# Recognition of a DUF4279 protein by a designed nanobody

The starting design was a nanobody whose three binding loops (CDRs) lay across the strands and an adjoining loop of a DUF4279 domain-containing protein from Verrucomicrobiota.

Target: MDTNEEIVSSVTLIILGNDLEPSTVSELLDLKPSRSWKRGEEKPLARSTFYDWGGWKRLSPDTNDSVEEKIRFWIGVLEGKEKAFEKIKDNGWRASLDVFYAFTECSTFSVSNDLSKKIGELNLELDFTLHSEERGANQSLQTTSASRRV

Starting nanobody: QVQLVESGGGLVQPGGSLRLSCAASGSDFSLNDQGWYRQAPGKQRELVAHIFYNGATNYADSVKGRFTISRDNAKNTVYLQMNSLKPEDTAVYYCNESEPPTNDFGGRLPKADQSWGQGTQVTVSS

Here is the predicted structure of the unmutated complex.
């Protein structure tokens, strides 16, 4: 078996805005961010560089759940906060669920009709950050036997 | 300010093992990606191993099966376990921390911001 059992996905709630006030987002959503910043704040990793936009983000729990299950987690957490997201939109701020997915071969995931409707009712964009590990796949002729694999 | 301090390099015989450590301070370590890069004399710096903020990993083909990246978020430290070392692994090894890309306001993907350590020498020689 040469497959990787690691966690391969995350779904992050992100609000961005030119004049974003992170404390306002936290109050509106009744949530603490994993990380937040204002426009003009110095970036921690790049000396003498500054954020062009304000941001507020909160990560999903670090589990082996599917992308759909992680989106459902957010829908559950955000149930009843449609008005808060209306205010976020009225401020000119962009709210999204960012789906991170790392894969080595062809992979699929679903967002059900019901879930898509609920995402829309919350004025949430759905963004995808997909990372492929192409080199291993190019050279591997493995797929030998073994446990069916996978 | 972010500081990355590598340790654990040294001289080792072929077939030997080393474990590199990189202690980070001044960053939201568990929210960022970390990686190890190396540069041999006369060559360009190349990726060795990368660990994403969610724990997923990626390796250069030349080190797969021999090297393992891991981290301890409680200690803000990323590790590189290097086994079955070869002379061609001789290089300066650099720790890297990078902010994962996200859509910015307006929906564009920004260039990742990153920080580098000072490097630690690994020499594999008989």
């Amino acid at each position: 078996m040469d497959t990787n059992e690691e966690i391969v996905s995350s779904v992050t709630l992100i609000i961005l805005g030119n004049d974003l006030e992170p404390s306002t987002v936290s109050e509106l959503l009744d949530l603490k961010p994993s990380r937040s910043w204002k426009r003009g704040e110095e970036k921690p990793l790049a000396r003498s560089t500054f954020y062009d936009w304000g941001g507020w983000k909160r990560l999903s729990p670090d589990t082996n759940d599917s992308v759909e299950e992680k989106i459902r987690f957010w829908i559950g957490v955000l149930e009843g906060k449609e008005k808060a997201f209306e205010k976020i939109k009225d401020n000119g701020w962009r709210a999204s669920l960012d789906v991170f997915y790392a894969f080595t071969e062809c992979s699929t995931f679903s967002v059900s009709n019901d879930l898509s409707k609920k995402i829309g009712e919350l004025n949430l964009e759905l963004d995808f950050t997909l990372h492929s590990e192409e080199r291993g796949a190019n050279q591997s002729l493995q797929t030998t036997s073994a446990s069916r694999r996978v | 300010q972010v500081q990355l301090v590598e340790s654990g390099g040294g001289l080792v015989q072929p077939g030997g093992s080393l474990r590199l450590s990189c202690a980070a301070s001044g960053s939201d370590f568990s929210l960022n990606d970390q990686g190890w890069y190396r540069q041999a004399p006369g060559k360009q710096r190349e990726l060795v191993a990368h660990i994403f903020y969610n724990g997923a990993t990626n390796y250069a083909d030349s080190v797969k099966g021999r090297f393992t990246i891991s981290r301890d978020n409680a200690k803000n430290t990323v590790y590189l376990q290097m086994n079955s070392l070869k002379p061609e692994d001789t290089a300066v090894y650099y720790c890297n921390e990078s902010e994962p890309p996200t859509n910015d306001f307006g929906g564009r993907l920004p260039k990742a911001d990153q920080s580098w350590g000072q490097g630690t020498q690994v020499t594999v020689s008989s």

Numbering is sequential along each chain, without an antibody scheme. CDR1 met target R35, CDR2 gathered around target F100, and CDR3 reached from target L16 and W53 to the K43–A46 loop. All structures and outcomes here reflect a computer model's view of the interface, not laboratory measurements. Each mutant was made from the best design so far, called the reference.

## 1. Y53W and N54D

In CDR2, Y53 rested on target S10, L59 and F100, while N54 touched F100 and hydrogen-bonded to S10. The modelled interface deteriorated sharply. The mutant could not be placed reliably; the larger ring, the new charge or both may have been unsuitable.

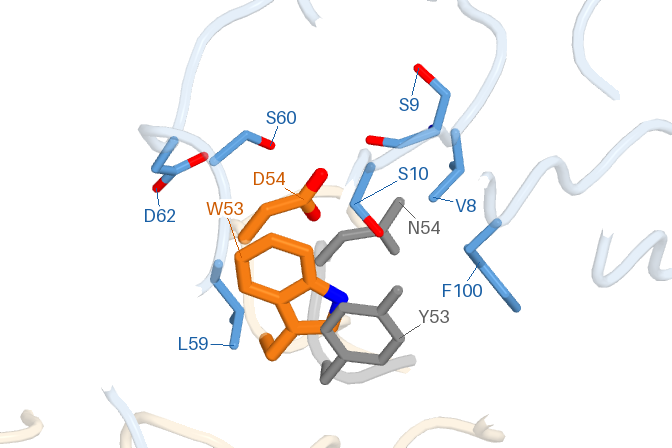
Y53W and N54D near target S10, L59 and F100, with old side chains gray, new ones orange and target residues blue. In every panel, a dashed line is a polar contact in that particular model; the text follows the consensus of the predictions, so the two can differ.

## 2. F52L and D113S

Binder F52 touched target F100 and H131; D113, in CDR3, touched target A46 and formed a salt bridge with K43. Predicted affinity was essentially unchanged, and the reference stayed. Leucine kept only F100 and serine made little contact, but the nanobody shifted, gaining hydrogen bonds to target R35 and K43 that perhaps compensated.

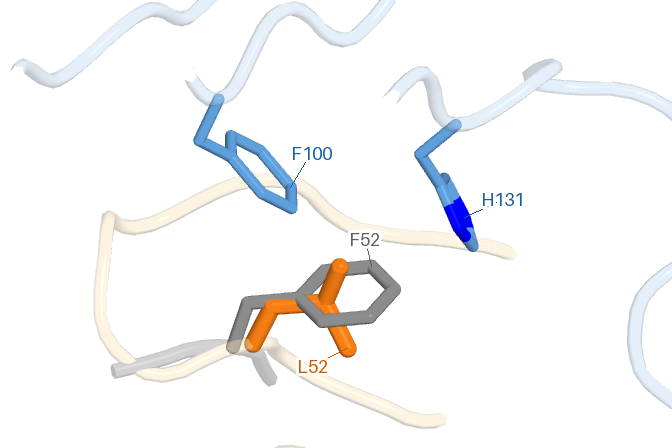
F52L beside target F100 and H131.

## 3. T57G and S115D

Binder T57 (CDR2) grazed target E133, and S115 (CDR3) grazed target L45. The modelled interaction got weaker. The pose moved, glycine had no consistent partner and aspartate still skimmed L45. Such marginal contacts do not explain the result.

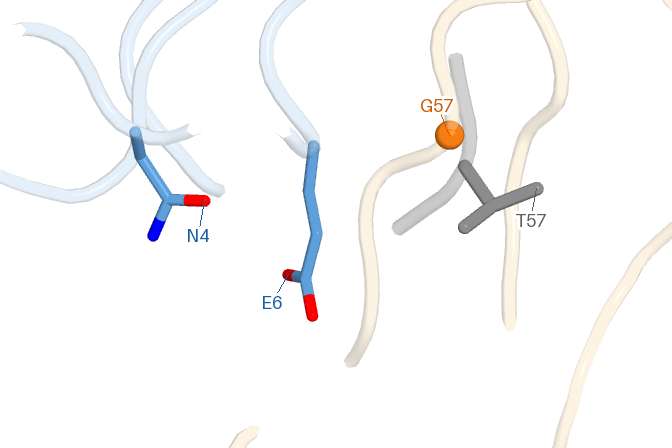
T57G near target N4 and E6.

## 4. F52Q and Y53W

These adjacent binder rings shared target F100, with F52 also touching H131 and Y53 touching S10 and L59. Replacing both brought a large predicted loss. No dependable pose emerged. Y53W had now appeared in two such mutants, casting suspicion on its bulk, although it was not tested alone.

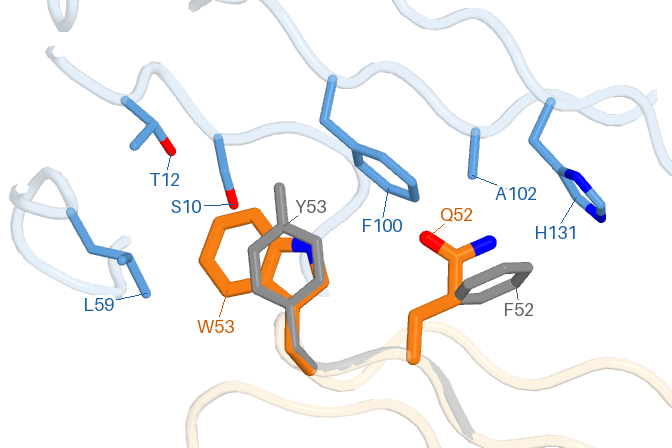
F52Q and Y53W superimposed on the reference pose, near target S10, L59, F100 and H131.

## 5. D28Y and N54Y

In CDR1, D28 formed a salt bridge with target R35, while binder N54 hydrogen-bonded to target S10 and touched F100. Predicted affinity decreased. In a shifted pose, Y28 lay against R35 and Y54 against target V8 and F100. This packing probably failed to repay the lost polar bonds.

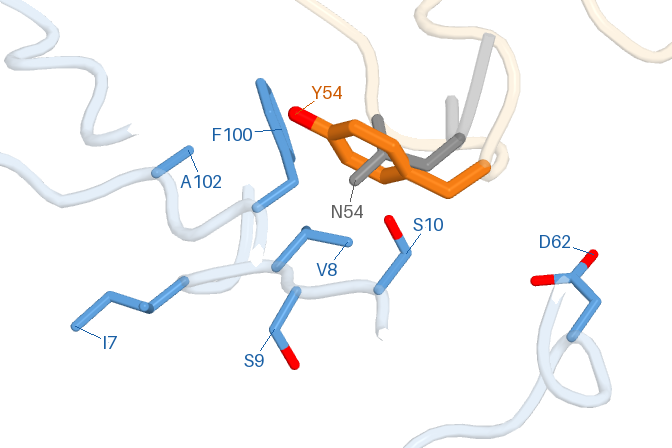
N54Y among target V8, S10 and F100.

## 6. N103F and D113E

In CDR3, N103 hydrogen-bonded to target D127, and D113 paired with target K43. The modelled interface improved, and this mutant became the reference. Phenylalanine lay against D127 without the hydrogen bond, while the longer glutamate preserved the salt bridge. The pose shifted, adding a salt bridge from binder K64 to target E133 and CDR3 contacts with target L45 and G92. This resettling may explain the gain, which cannot be assigned to either mutation alone.

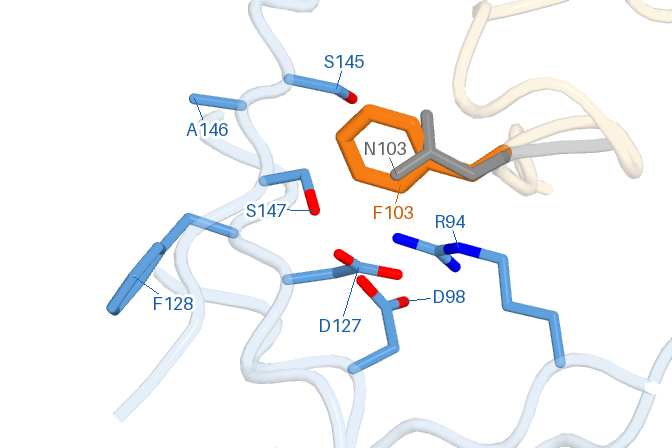
N103F near target R94, D98 and D127.

## 7. N54V

Binder N54 now touched target S10 and F100 without its earlier hydrogen bond. Valine was predicted to boost binding and was carried forward. It contacted target I7, V8, S9, S10 and F100, while binder T57 gained a backbone hydrogen bond to target E6. A compact, branched, nonpolar side chain probably let CDR2 settle along this stretch of the target.

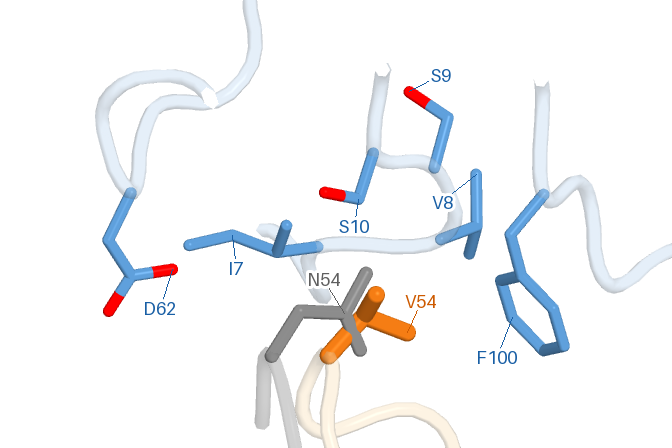
N54V beside target I7, V8, S9, S10 and F100.

## 8. A56W

In CDR2, A56 sat against target E6 and V8 and shared a backbone hydrogen bond with I7. The mutation produced a predicted loss. Tryptophan touched target V8 and A102, but the bonds to I7 and E6 disappeared, suggesting that its bulk pried the chains apart.

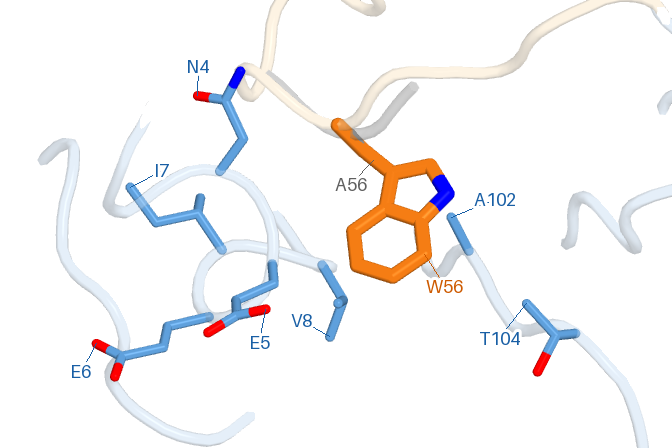
A56W near target E6, I7, V8 and A102.

## 9. G55R and T57Y

Binder G55 brushed target E6 and I7, and T57 made a backbone hydrogen bond to E6. The modelled interaction held steady, so neither mutation was kept. Arginine formed salt bridges with target D2 and D62 and bonded to the backbone of E5 and I7; tyrosine leaned on E6. The pose moved and other contacts lapsed, including binder V54 with target S10, perhaps cancelling these additions.

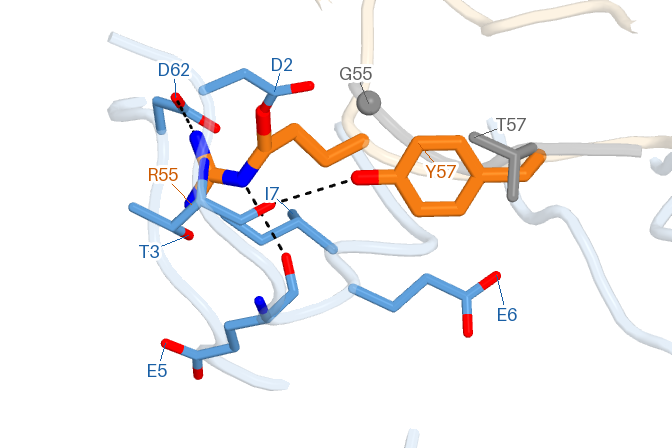
G55R and T57Y near target D2, E6, I7 and D62.

## 10. S27T and N58F

Binder S27 (CDR1) scarcely reached target L45, and N58 (CDR2) rested on target E133. Predicted affinity stayed about level, leaving the reference in place. Threonine engaged L45, and phenylalanine spread over target F103, T104, S132 and E133. Why the extra packing brought no benefit is unclear.

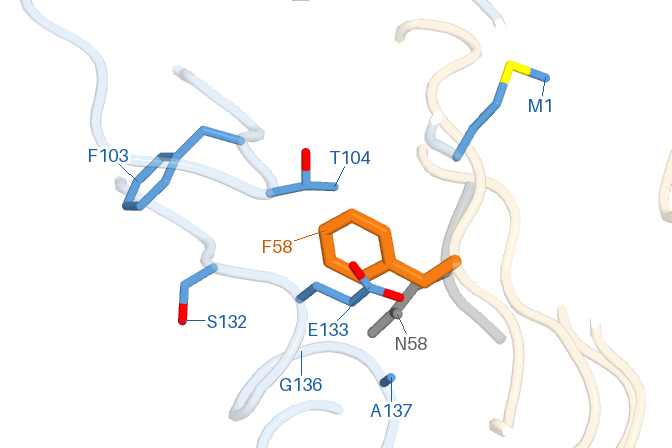
N58F near target F103, T104, S132 and E133.

## 11. L31E and G55I

In CDR1, L31 lay against target S34, R35 and L59, while binder G55 lightly touched target E6 and I7. The modelled interaction became far weaker. Glutamate hardly reached leucine's partners. Isoleucine occupied target V8, S9, S10 and F100 in a shifted pose, and binder Y53 left S10 and L59. Charge beside nonpolar L59, crowding of CDR2 or both may have been responsible.

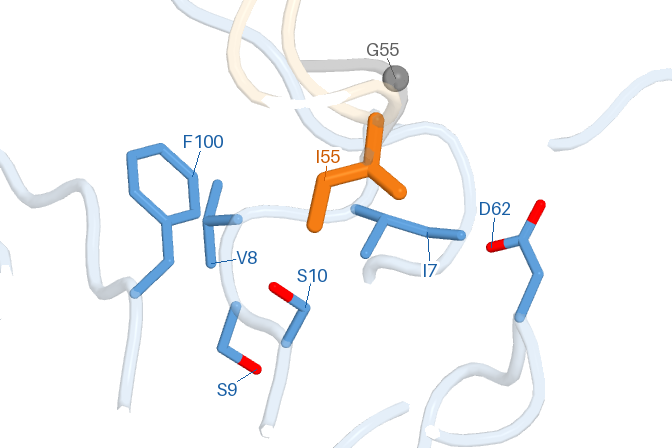
G55I among target V8, S9, S10 and F100.

## 12. N58Y and F105L

Binder N58 touched target E133, and F105, in CDR3, covered target L16, G17, N18, W53 and R94. The modelled interface deteriorated. Tyrosine added target G136, but leucine retained only L16 and G17. Leaving target W53 less covered may have mattered, although contacts around CDR2 were also lost.

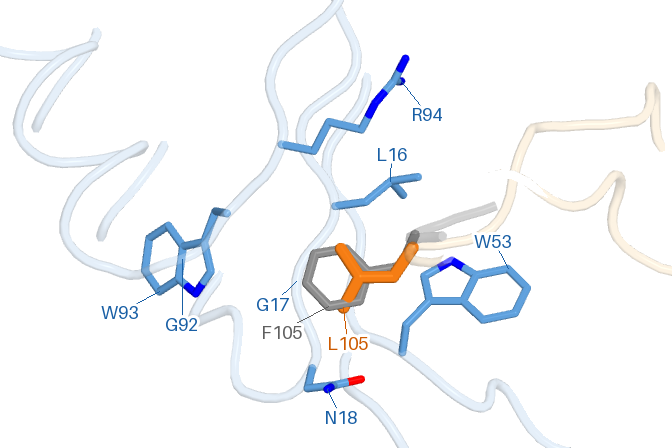
F105L near target L16, G17, W53 and R94.

## 13. G26Q and E113I

In CDR1, G26 grazed target P44, while binder E113 touched target A46 and paired with K43. These mutations were predicted to diminish binding. Glutamine found no lasting partner, and isoleucine touched K43 without complementing its charge. The missing salt bridge is a plausible cause, though mutant 2 had tolerated its loss while gaining other bonds.

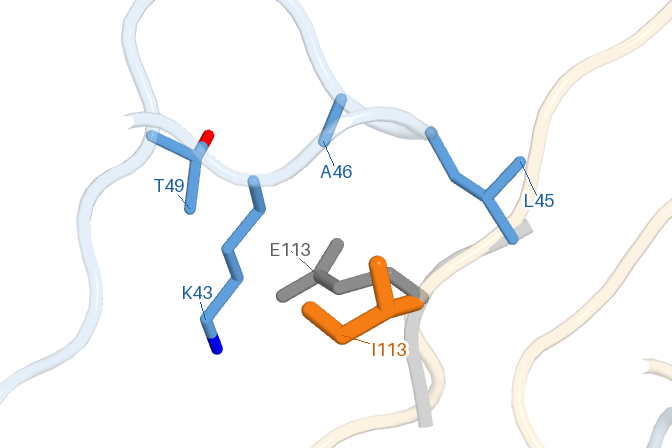
E113I beside target K43 and A46.

## 14. S98V

In CDR3, S98 made only glancing contact with target L45. There was no appreciable predicted gain or loss, and serine was retained. Valine remained just as peripheral, which may explain the result despite new CDR3 contacts with target Y51 and I14.

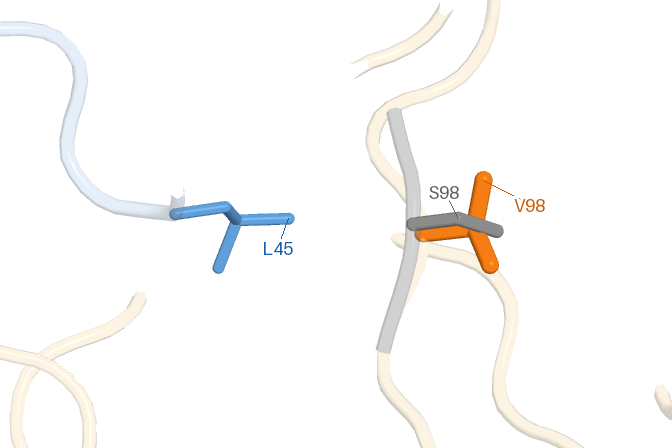
S98V near target L45.

## 15. F105L and G106Y

Binder F105 still covered target L16, G17, N18, W53 and R94, whereas neighboring G106 had no regular partner. Predicted affinity increased, making this mutant the reference. Leucine contacted target L16, G17, W53 and W93, and tyrosine also lay against W53. Since F105L had accompanied a loss in mutant 12, the added aromatic ring probably helped, alone or together with leucine.

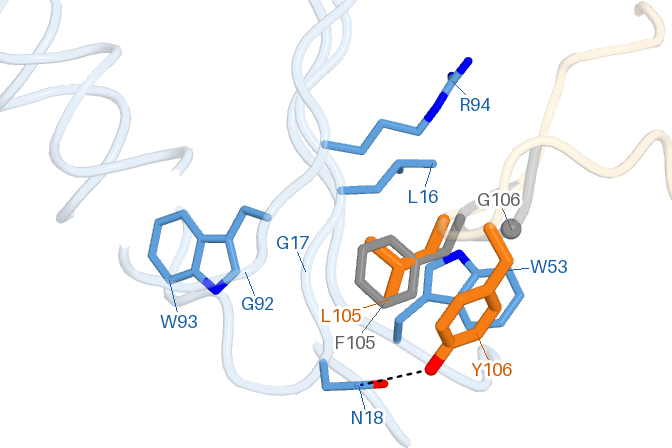
F105L and G106Y near target L16, G17, W53 and W93.

## 16. T102H

In CDR3, T102 just brushed target I14 and D98. The modelled interface was about as good as before, and the mutation was not kept. Histidine rested on I14, and contacts appeared elsewhere with target R47 and L141, apparently adding little.

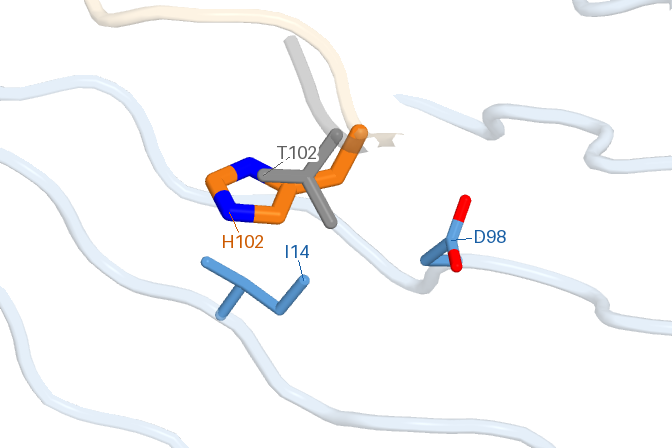
T102H beside target I14 and D98.

## The resulting design

Mutant 15 was the best overall, carrying N54V, N103F, F105L, G106Y and D113E. Its interface was modelled with confidence and represented a large predicted gain over the start.

Final nanobody: QVQLVESGGGLVQPGGSLRLSCAASGSDFSLNDQGWYRQAPGKQRELVAHIFYVGATNYADSVKGRFTISRDNAKNTVYLQMNSLKPEDTAVYYCNESEPPTFDLYGRLPKAEQSWGQGTQVTVSS

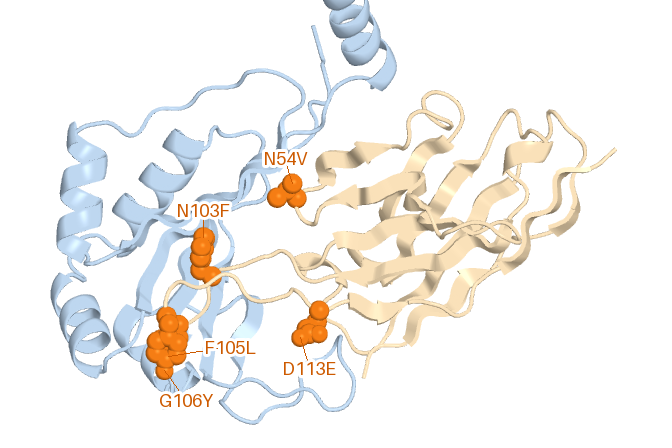
The final complex, with the target pale blue, the nanobody pale orange and side chains that differ from the start as orange spheres.

## What the target wants from a binder

The predictions favored two packed regions. In CDR2, aromatic F52 and Y53 and compact, nonpolar V54 surrounded target F100, while small A56 left room for backbone bonding to target E6 and I7. In CDR3, aliphatic L105 together with aromatic Y106 covered the patch around target L16 and W53. Binder F103 lay on target D127 and was favored jointly with acidic E113, which faced target K43. CDR1 supplied acidic D28 for target R35 and nonpolar L31 for target L59.

The predictions disfavored tryptophan at binder position 56. Paired mutations also argued, less directly, against tryptophan at 53, charge at 31 and removing either acid without compensation. Extra contacts around positions 55, 58 and 102 were not enough to raise predicted affinity.